Shaping a nanobody against a Deinococcus DUF1795 protein

The nanobody studied here covers a mixed surface on its target, a DUF1795 domain-containing protein from Deinococcus: the face of several strands, a helix beside them and some neighboring loops. The effects described below are computed from the interfaces of predicted structures, and neither the structures nor the outcomes are measured.

Target sequence: MRHPCVLPVLLTAALGAAQAATFTSPRDGLSVTAPPGWLKRDVAGVTVKYAAPTTVQGFRPNINVVVQTLKTPMTLAQYYARSAADLKLLLPGGKILGNAPLTFGGIKGSQTTYQGRQGARTLYYQSAYILRGKKAYLITGTTLKGAGAEAALKKVMTPFVKSFRFTK

Starting nanobody: EVQLVESGGGLVQPGGSLRLSCTTSTSGGFVYLTGWYRQAPGKQRELVASIDKYEITNYADSMKGRFTISRDNARNTVFLEMNNLTTEDTAVYYCNARLEGRLGYGADYWGQGTQVTVSS

Predicted starting complex, target first:
């Protein structure tokens, strides 16, 4: 009078969604959330860089986070005016395409879109930035110039910029 | 524009020392990495040492312990101190600066080079 028991307990394996990794820089006092599917790259002097999983006509889209130390504090208008002047001198084929307000990290900032040449390629840049004291915090996405590639970059950049937090 | 001026090269006997300097002048942008490279006759250009804006250094394995890279931010100058030189260190030494614009675009600049000759 022994029964082979059927266990009534259902064990459900939870299929958790992979969480996007948070990158924290203690040195620069910030954190961001990795763009899904993008690969982190360690680059000397850069807070963090992410590379796209695929190329666009042989170009690999990328996003970097950098922190620049200014000689003196600047307003957004001063930073933009200086940056626009420098673009003409330093970036072959450099041209500003747009500039608009963008708040991130709890600070009112700007986003500037621009283009320039790298060899035979025309590249598209989307740079979001905020200023705090003598620091400029920049998130710059780069891809090949072209409507499809630009739209794809924007879709990645928007949530990535929103993920920015100060940690100190 | 960006200018890189190297100095400190010359003729030295084996076992000797030299100090190279690289001064960066820029009207715009931010230097985030400076490196010394060398090219001997018939060879490819190779990294010697680099230093970033956080003062983190990197050395080619063959230079460890003999060469020291450092910076003086007040003068926008990076130094390469080279000790215990041998004839294998004879090359043109180039300064390279990687900078970014205020909008985050990157650019790469090279000096004209300075000759180092180690011979008896």
């Amino acid at each position: 009078m022994r029964h082979p028991c059927v266990l009534p307990v259902l064990l459900t394996a939870a299929l958790g969604a992979a969480q996007a990794a948070t990158f924290t820089s203690p040195r620069d006092g910030l954190s961001v959330t990795a763009p899904p599917g993008w690969l982190k790259r360690d680059v000397a002097g850069v807070t963090v860089k992410y590379a796209a999983p695929t190329t666009v006509q042989g170009f690999r889209p990328n996003i970097n986070v950098v922190v620049q130390t200014l000689k003196t504090p600047m307003t957004l208008a001063q930073y933009y005016a200086r940056s626009a002047a420098d673009l003409k001198l330093l970036l072959p084929g450099g041209k500003i395409l747009g500039n608009a307000p963008l708040t991130f990290g709890g600070i009112k900032g700007s986003q500037t879109t621009y283009q320039g040449r790298q060899g035979a390629r025309t590249l598209y840049y989307q740079s979001a930035y905020i200023l705090r004291g003598k620091k400029a915090y920049l998130i710059t996405g780069t891809t090949l110039k072209g409507a499809g590639a630009e739209a794809a970059l924007k879709k990645v950049m928007t949530p990535f910029v929103k993920s920015f937090r100060f940690t100190k | 524009e960006v200018q890189l001026v190297e100095s400190g090269g010359g003729l030295v006997q084996p076992g000797g020392s030299l100090r190279l300097s690289c001064t960066t002048s820029t009207s715009g942008g931010f230097v985030y990495l400076t490196g010394w490279y060398r090219q001997a006759p018939g060879k490819q250009r190779e990294l010697v040492a680099s230093i970033d804006k956080y003062e983190i250094t990197n050395y080619a394995d063959s230079m460890k312990g003999r060469f020291t890279i450092s910076r003086d931010n007040a003068r926008n100058t990076v130094f390469l101190e080279m000790n215990n030189l041998t004839t294998e260190d004879t090359a043109v030494y180039y300064c390279n600066a990687r900078l970014e614009g205020r909008l985050g675009y990157g650019a790469d600049y090279w000096g004209q080079g300075t000759q180092v000759t180690v011979s008896s």

Residues are numbered sequentially along each chain, without an antibody numbering scheme. Every swap is in the binder, whose recognition loops are CDR1, CDR2 and CDR3. Each variant is built on the best design so far, the baseline, and compared with it.

What does Y32M+K53I do to the starting design? Predicted binding is greatly reduced. In the baseline, Y32 of CDR1 rests against target G45 and V46, while K53 of CDR2 hydrogen bonds to the target backbone at G45 and V67. Methionine lacks the ring and isoleucine lacks the amine, but the variant cannot be placed reliably, and neither swap can be blamed alone.

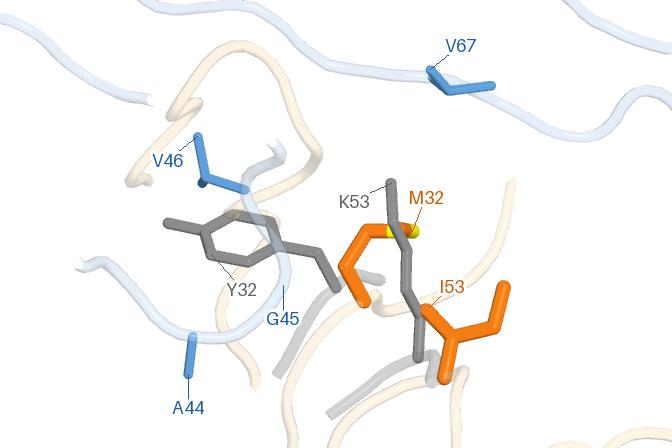
Y32M+K53I overlaid on the baseline pose near target G45, V46 and V67, with old side chains gray, new ones orange and target residues blue. Dashes in these pictures mark polar contacts in a single prediction; the text counts only contacts that most of the models share.

How do polar replacements, Y32E+K53T, fare at the same positions? They too are computed to be strongly unfavorable, and no dependable pose emerges. Threonine can hydrogen bond, but may be too short to reach the target backbone as lysine does. Glutamate also brings a charge to the former ring position, so the causes remain entangled.

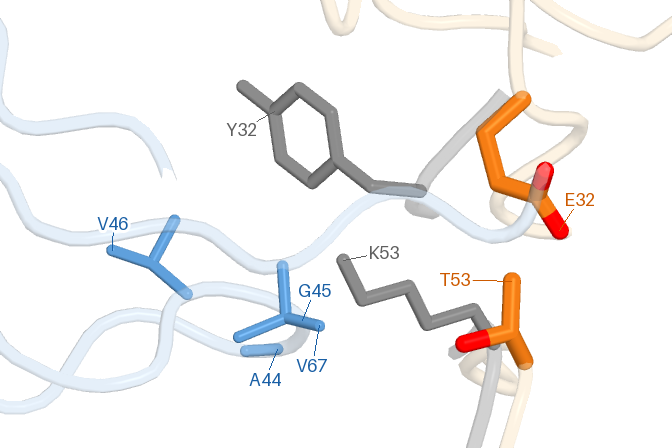
Y32E+K53T overlaid on the baseline pose beside target A44, G45, V46 and V67.

What happens with Y54S in CDR2? This single swap sharply reduces predicted binding. The binder's tyrosine lies against target R27, D28 and G45 and hydrogen bonds to D28, bridging two loops. Serine keeps a hydroxyl, yet the variant has no trustworthy placement, which suggests that the ring's reach and broad surface matter.

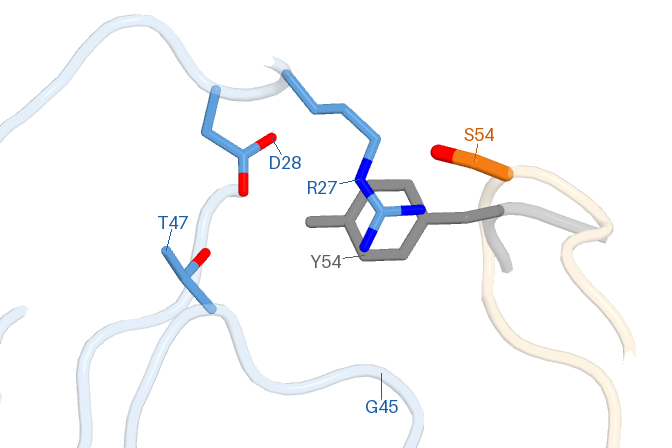
Y54S with target R27, D28, G45 and T47.

How does G28E+Y54R compare? Predicted binding is reduced by a wide margin. Binder G28, in CDR1, only grazes target D86 and L90, and a glutamate there might repel D86. Arginine at binder position 54 could pair with target D28, but gives up the ring and faces positively charged target R27. With the pose unresolved, both readings are tentative.

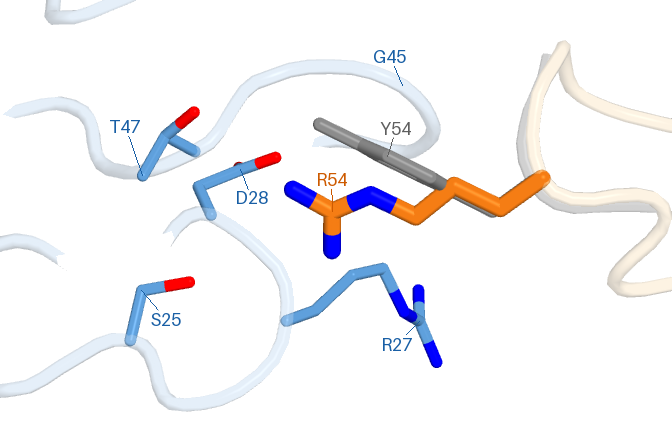
Y54R superimposed on the baseline pose near target R27, D28 and G45.

What about S27W+G104T? The pair is computed to be highly unfavorable. In the baseline, the backbone of CDR1 residue S27 hydrogen bonds to target R82, and G104 of CDR3 brushes target N64, Y114, L138 and T140. Added bulk or lost glycine flexibility could disturb the fit, though there is no reliable pose to show it.

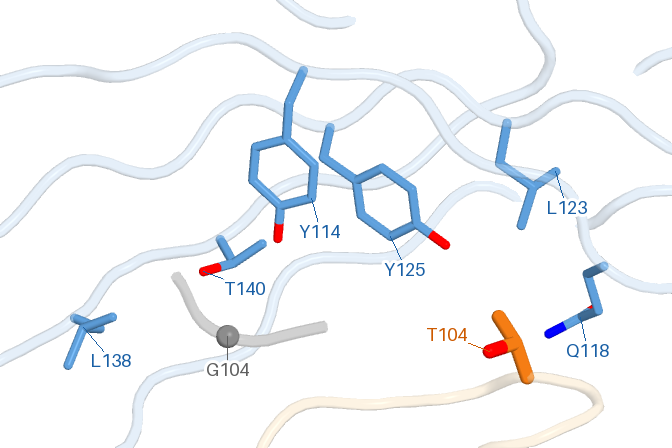
G104T superimposed on the baseline pose near target Y114, L138 and T140.

What is the effect of S27T alone? Predicted binding is essentially unchanged, and the baseline keeps serine. The backbone hydrogen bond to target R82 gives way to a faint touch on target L89, so that bond appears dispensable.

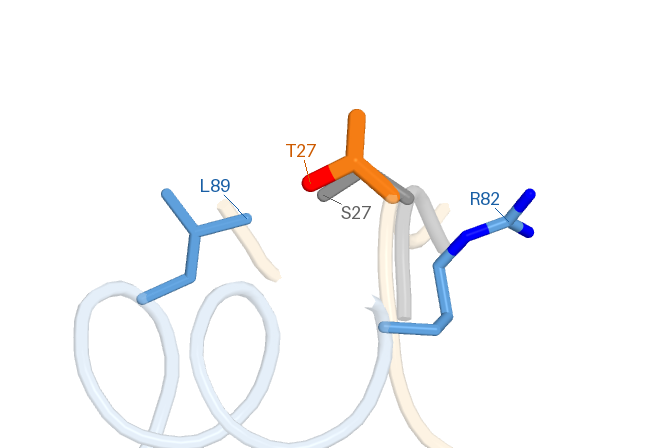
S27T with target R82 and L89.

How does the interface respond to F30N in CDR1? Predicted binding is severely reduced. The phenylalanine sits against target Q68 and L70, whereas asparagine finds no lasting partner. The binder shifts: its D52 gains a salt bridge to target R27 and its R98 meets target V46, but its L33 and D52 leave target A44, and D52 loses its hydrogen bond to the backbone of target G45. The nonpolar ring probably helps hold the whole binder in register.

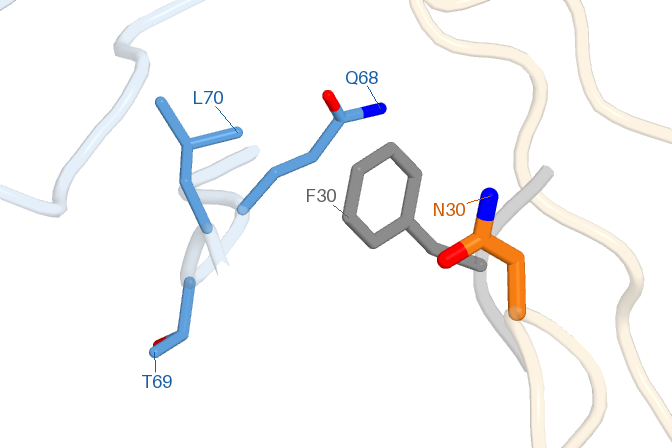
F30N beside target Q68, T69 and L70.

What follows from L103N+Y105F in CDR3? The combination is computed to be unfavorable. Binder L103 normally nestles among target S83, T112, Y114 and Y129, its backbone hydrogen bonding to target Y114, S127 and T140. Binder Y105 covers target L87, L90, L91, Y114 and Y125. The variant adopts a different pose, with N103 against target Y125 and F105 occupying much of leucine's former site. That pocket seems to prefer a nonpolar occupant.

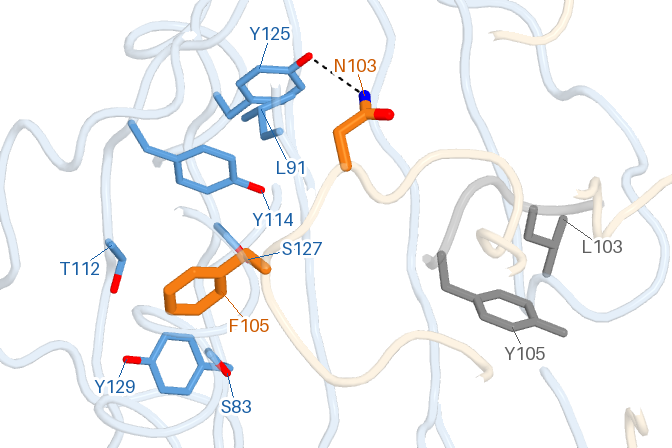
L103N+Y105F, with the old binder overlaid on the new pose, near target S83, Y114, Y125 and Y129.

What does I56D do in CDR2? Predicted binding is improved, and this variant becomes the baseline. Isoleucine simply leans on target R27, while aspartate forms a salt bridge with it. Matching the arginine's positive charge with a carboxylate is the likely source of the gain.

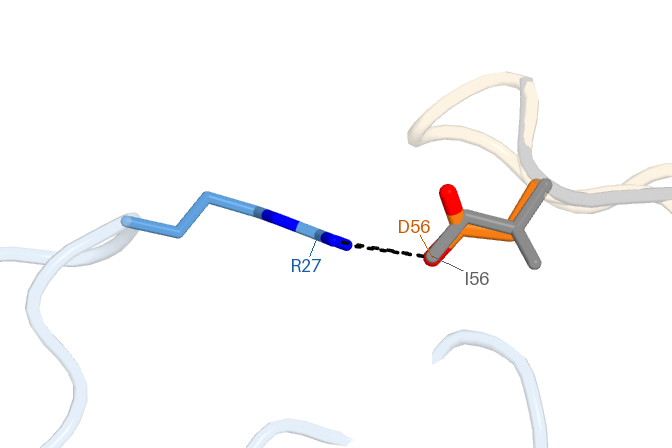
I56D beside target R27.

How does E100T+G106F fare in CDR3? It is computed to be favorable, and both swaps join I56D in the baseline. Threonine retains glutamate's contact with target V66 and its hydrogen bond to target Q68, though it no longer packs against Q68. Where glycine has no consistent contact, phenylalanine reaches target V46 and N64. Binder Y105 loses a hydrogen bond to the backbone of target D86. The newly covered surface plausibly helps, but the two swaps are not tested separately.

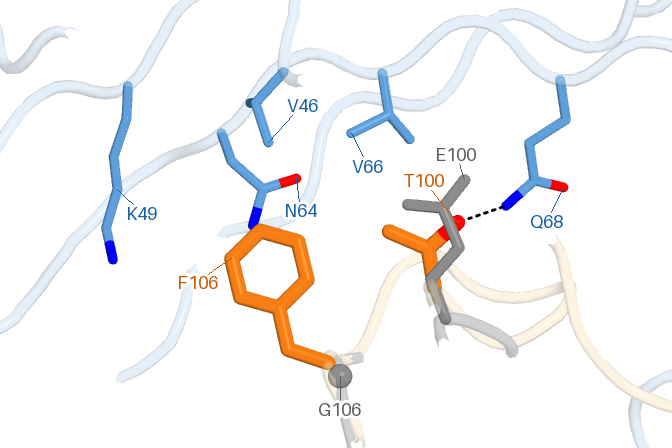
E100T+G106F with target V46, N64, V66 and Q68.

What comes of G28K in CDR1? Predicted binding stays about level, so the swap is not kept. Lysine lies along target D86, L89 and L90, on a helix that glycine scarcely reaches, but forms no salt bridge. The contacts do not explain why the extra packing brings no gain.

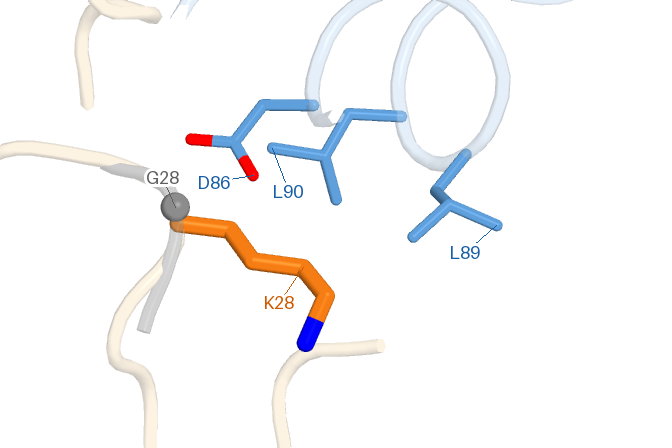
G28K alongside target D86, L89 and L90.

And the combination G28K+Y105F? Again predicted binding is practically unchanged, and the baseline stands. Lysine makes the same helix contacts. Phenylalanine preserves tyrosine's packing against target L87, L90, L91, Y114 and Y125, and its backbone hydrogen bonds to Y114. The hydroxyl at binder position 105 thus looks unnecessary, which points to L103N as the likelier problem in L103N+Y105F.

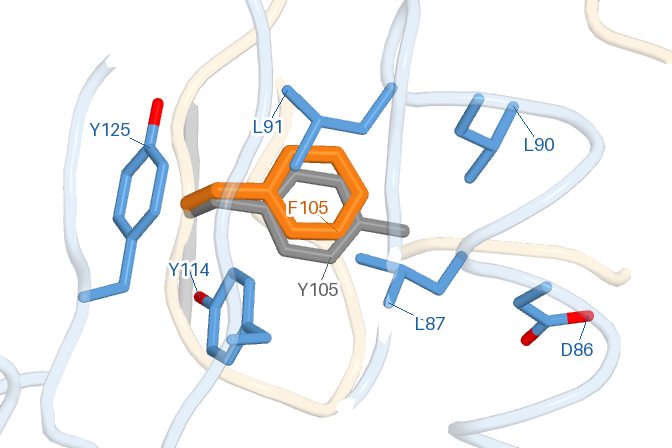
Y105F among target L87, L90, L91, Y114 and Y125.

Where does F30Q+Y54T lead? Predicted binding is greatly reduced, and the binder's placement becomes uncertain. Polar side chains replace both the ring against target Q68 and L70 and the ring against target R27, D28 and G45. Their shares cannot be separated, but the result agrees with F30N and Y54S.

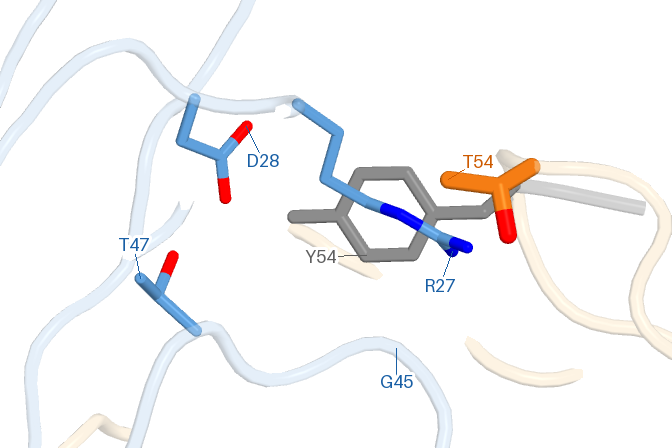
Y54T overlaid on the baseline pose near target R27, D28 and G45.

What does CDR3 make of L103F+G104Y? These swaps are computed to be strongly unfavorable. Phenylalanine keeps leucine's packing partners and adds target Y80 and L87, but the backbone hydrogen bonds from binder position 103 disappear. Tyrosine turns glycine's light touch into packing against target N64, V66 and T140, with a backbone hydrogen bond to target Y114. Elsewhere, binder F30 leaves target L70, binder T100 loses its bond to target Q68, and binder Y105 leaves target Y114. The larger residues appear to gain local contact at the expense of the wider fit.

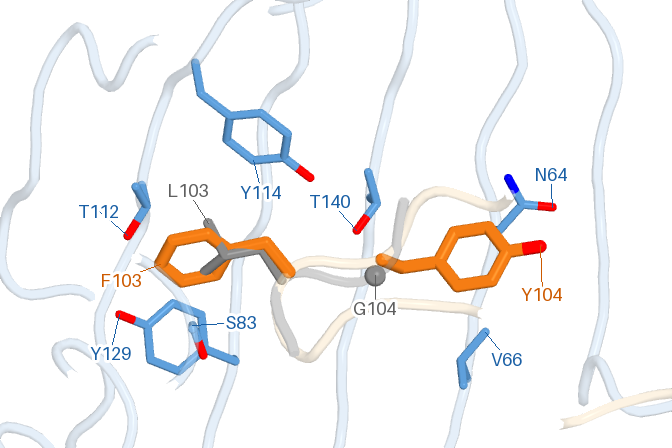
L103F+G104Y with target N64, V66, S83, Y114, Y129 and T140.

How does Y32N+G101N turn out? Predicted binding is roughly unchanged, and neither swap is carried forward. Binder N32 gives up target V46 but stays against target G45 and hydrogen bonds to the backbone of target A44. In CDR3, position 101 trades a backbone hydrogen bond to target Q68 for contact with target L90. Binder F106 moves from target N64 to V66, binder T100 loses its bond to target Q68, and binder Y105 leaves target L87. Gains and losses may cancel. Since Y32 is replaceable here, the loss of K53 becomes the stronger suspect in the variants that alter both.

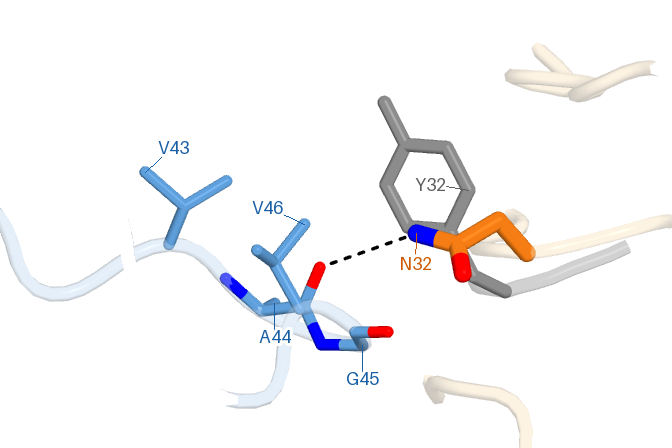
Y32N beside target A44, G45 and V46.

What results from R102Y+A107L in CDR3? Predicted binding is improved, and both swaps enter the baseline. Binder R102 forms a salt bridge with target D86 but also sits near the positive charge of target R82. Tyrosine gives up the bridge, removes that like-charge pairing and adds contact with target M74. It keeps the packing against target Y79, R82 and S83 and the backbone hydrogen bond to Y79. Leucine reaches target L90, where alanine has no stable partner. Binder S27 regains its backbone bond to target R82 and binder F30 picks up target T69, while binder Y105 leaves target Y125. Charge relief and added nonpolar contact may both contribute.

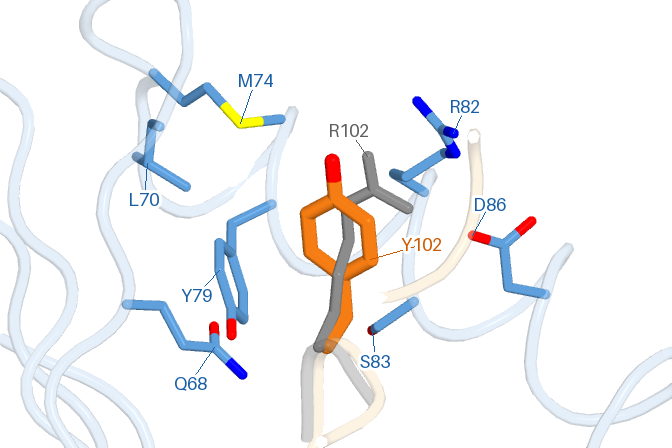
R102Y among target M74, Y79, R82, S83 and D86.

The best design overall carries I56D+E100T+R102Y+G106F+A107L. Its predicted binding is greatly improved over the start, and its interface is modelled with confidence.

Final nanobody: EVQLVESGGGLVQPGGSLRLSCTTSTSGGFVYLTGWYRQAPGKQRELVASIDKYEDTNYADSMKGRFTISRDNARNTVFLEMNNLTTEDTAVYYCNARLTGYLGYFLDYWGQGTQVTVSS

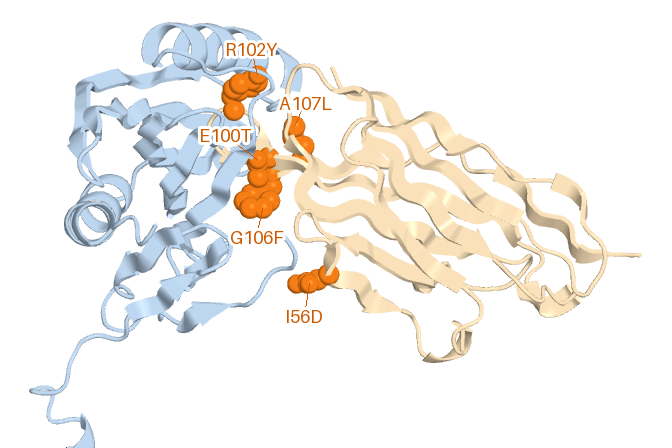
The whole final complex, with the target pale blue, the binder pale orange and side chains that differ from the start as orange spheres.

For this target, the predictions favor aromatic rings at binder positions 30 and 54, the first against target Q68 and L70 and the second across target R27, D28 and G45. Nearby, they favor aspartate at binder position 56 to pair with target R27, and probably lysine at 53 to reach the target backbone.

In CDR3, they favor leucine at 103 with its backbone hydrogen bonds intact, glycine at 104, and either tyrosine or phenylalanine at 105 against the target's leucine patch. Threonine at 100 with phenylalanine at 106 suits the strands and the adjoining loop, and tyrosine at 102 with leucine at 107 suits the helix, though each is supported only as a pair. Binder positions 27, 28, 32 and 101 tolerate some change without a computed gain. The predictions argue against trading the rings at 30 and 54 for polar side chains, putting a polar residue at 103, or enlarging 103 and 104 together. Added contact seems most useful when it leaves the existing fit in place.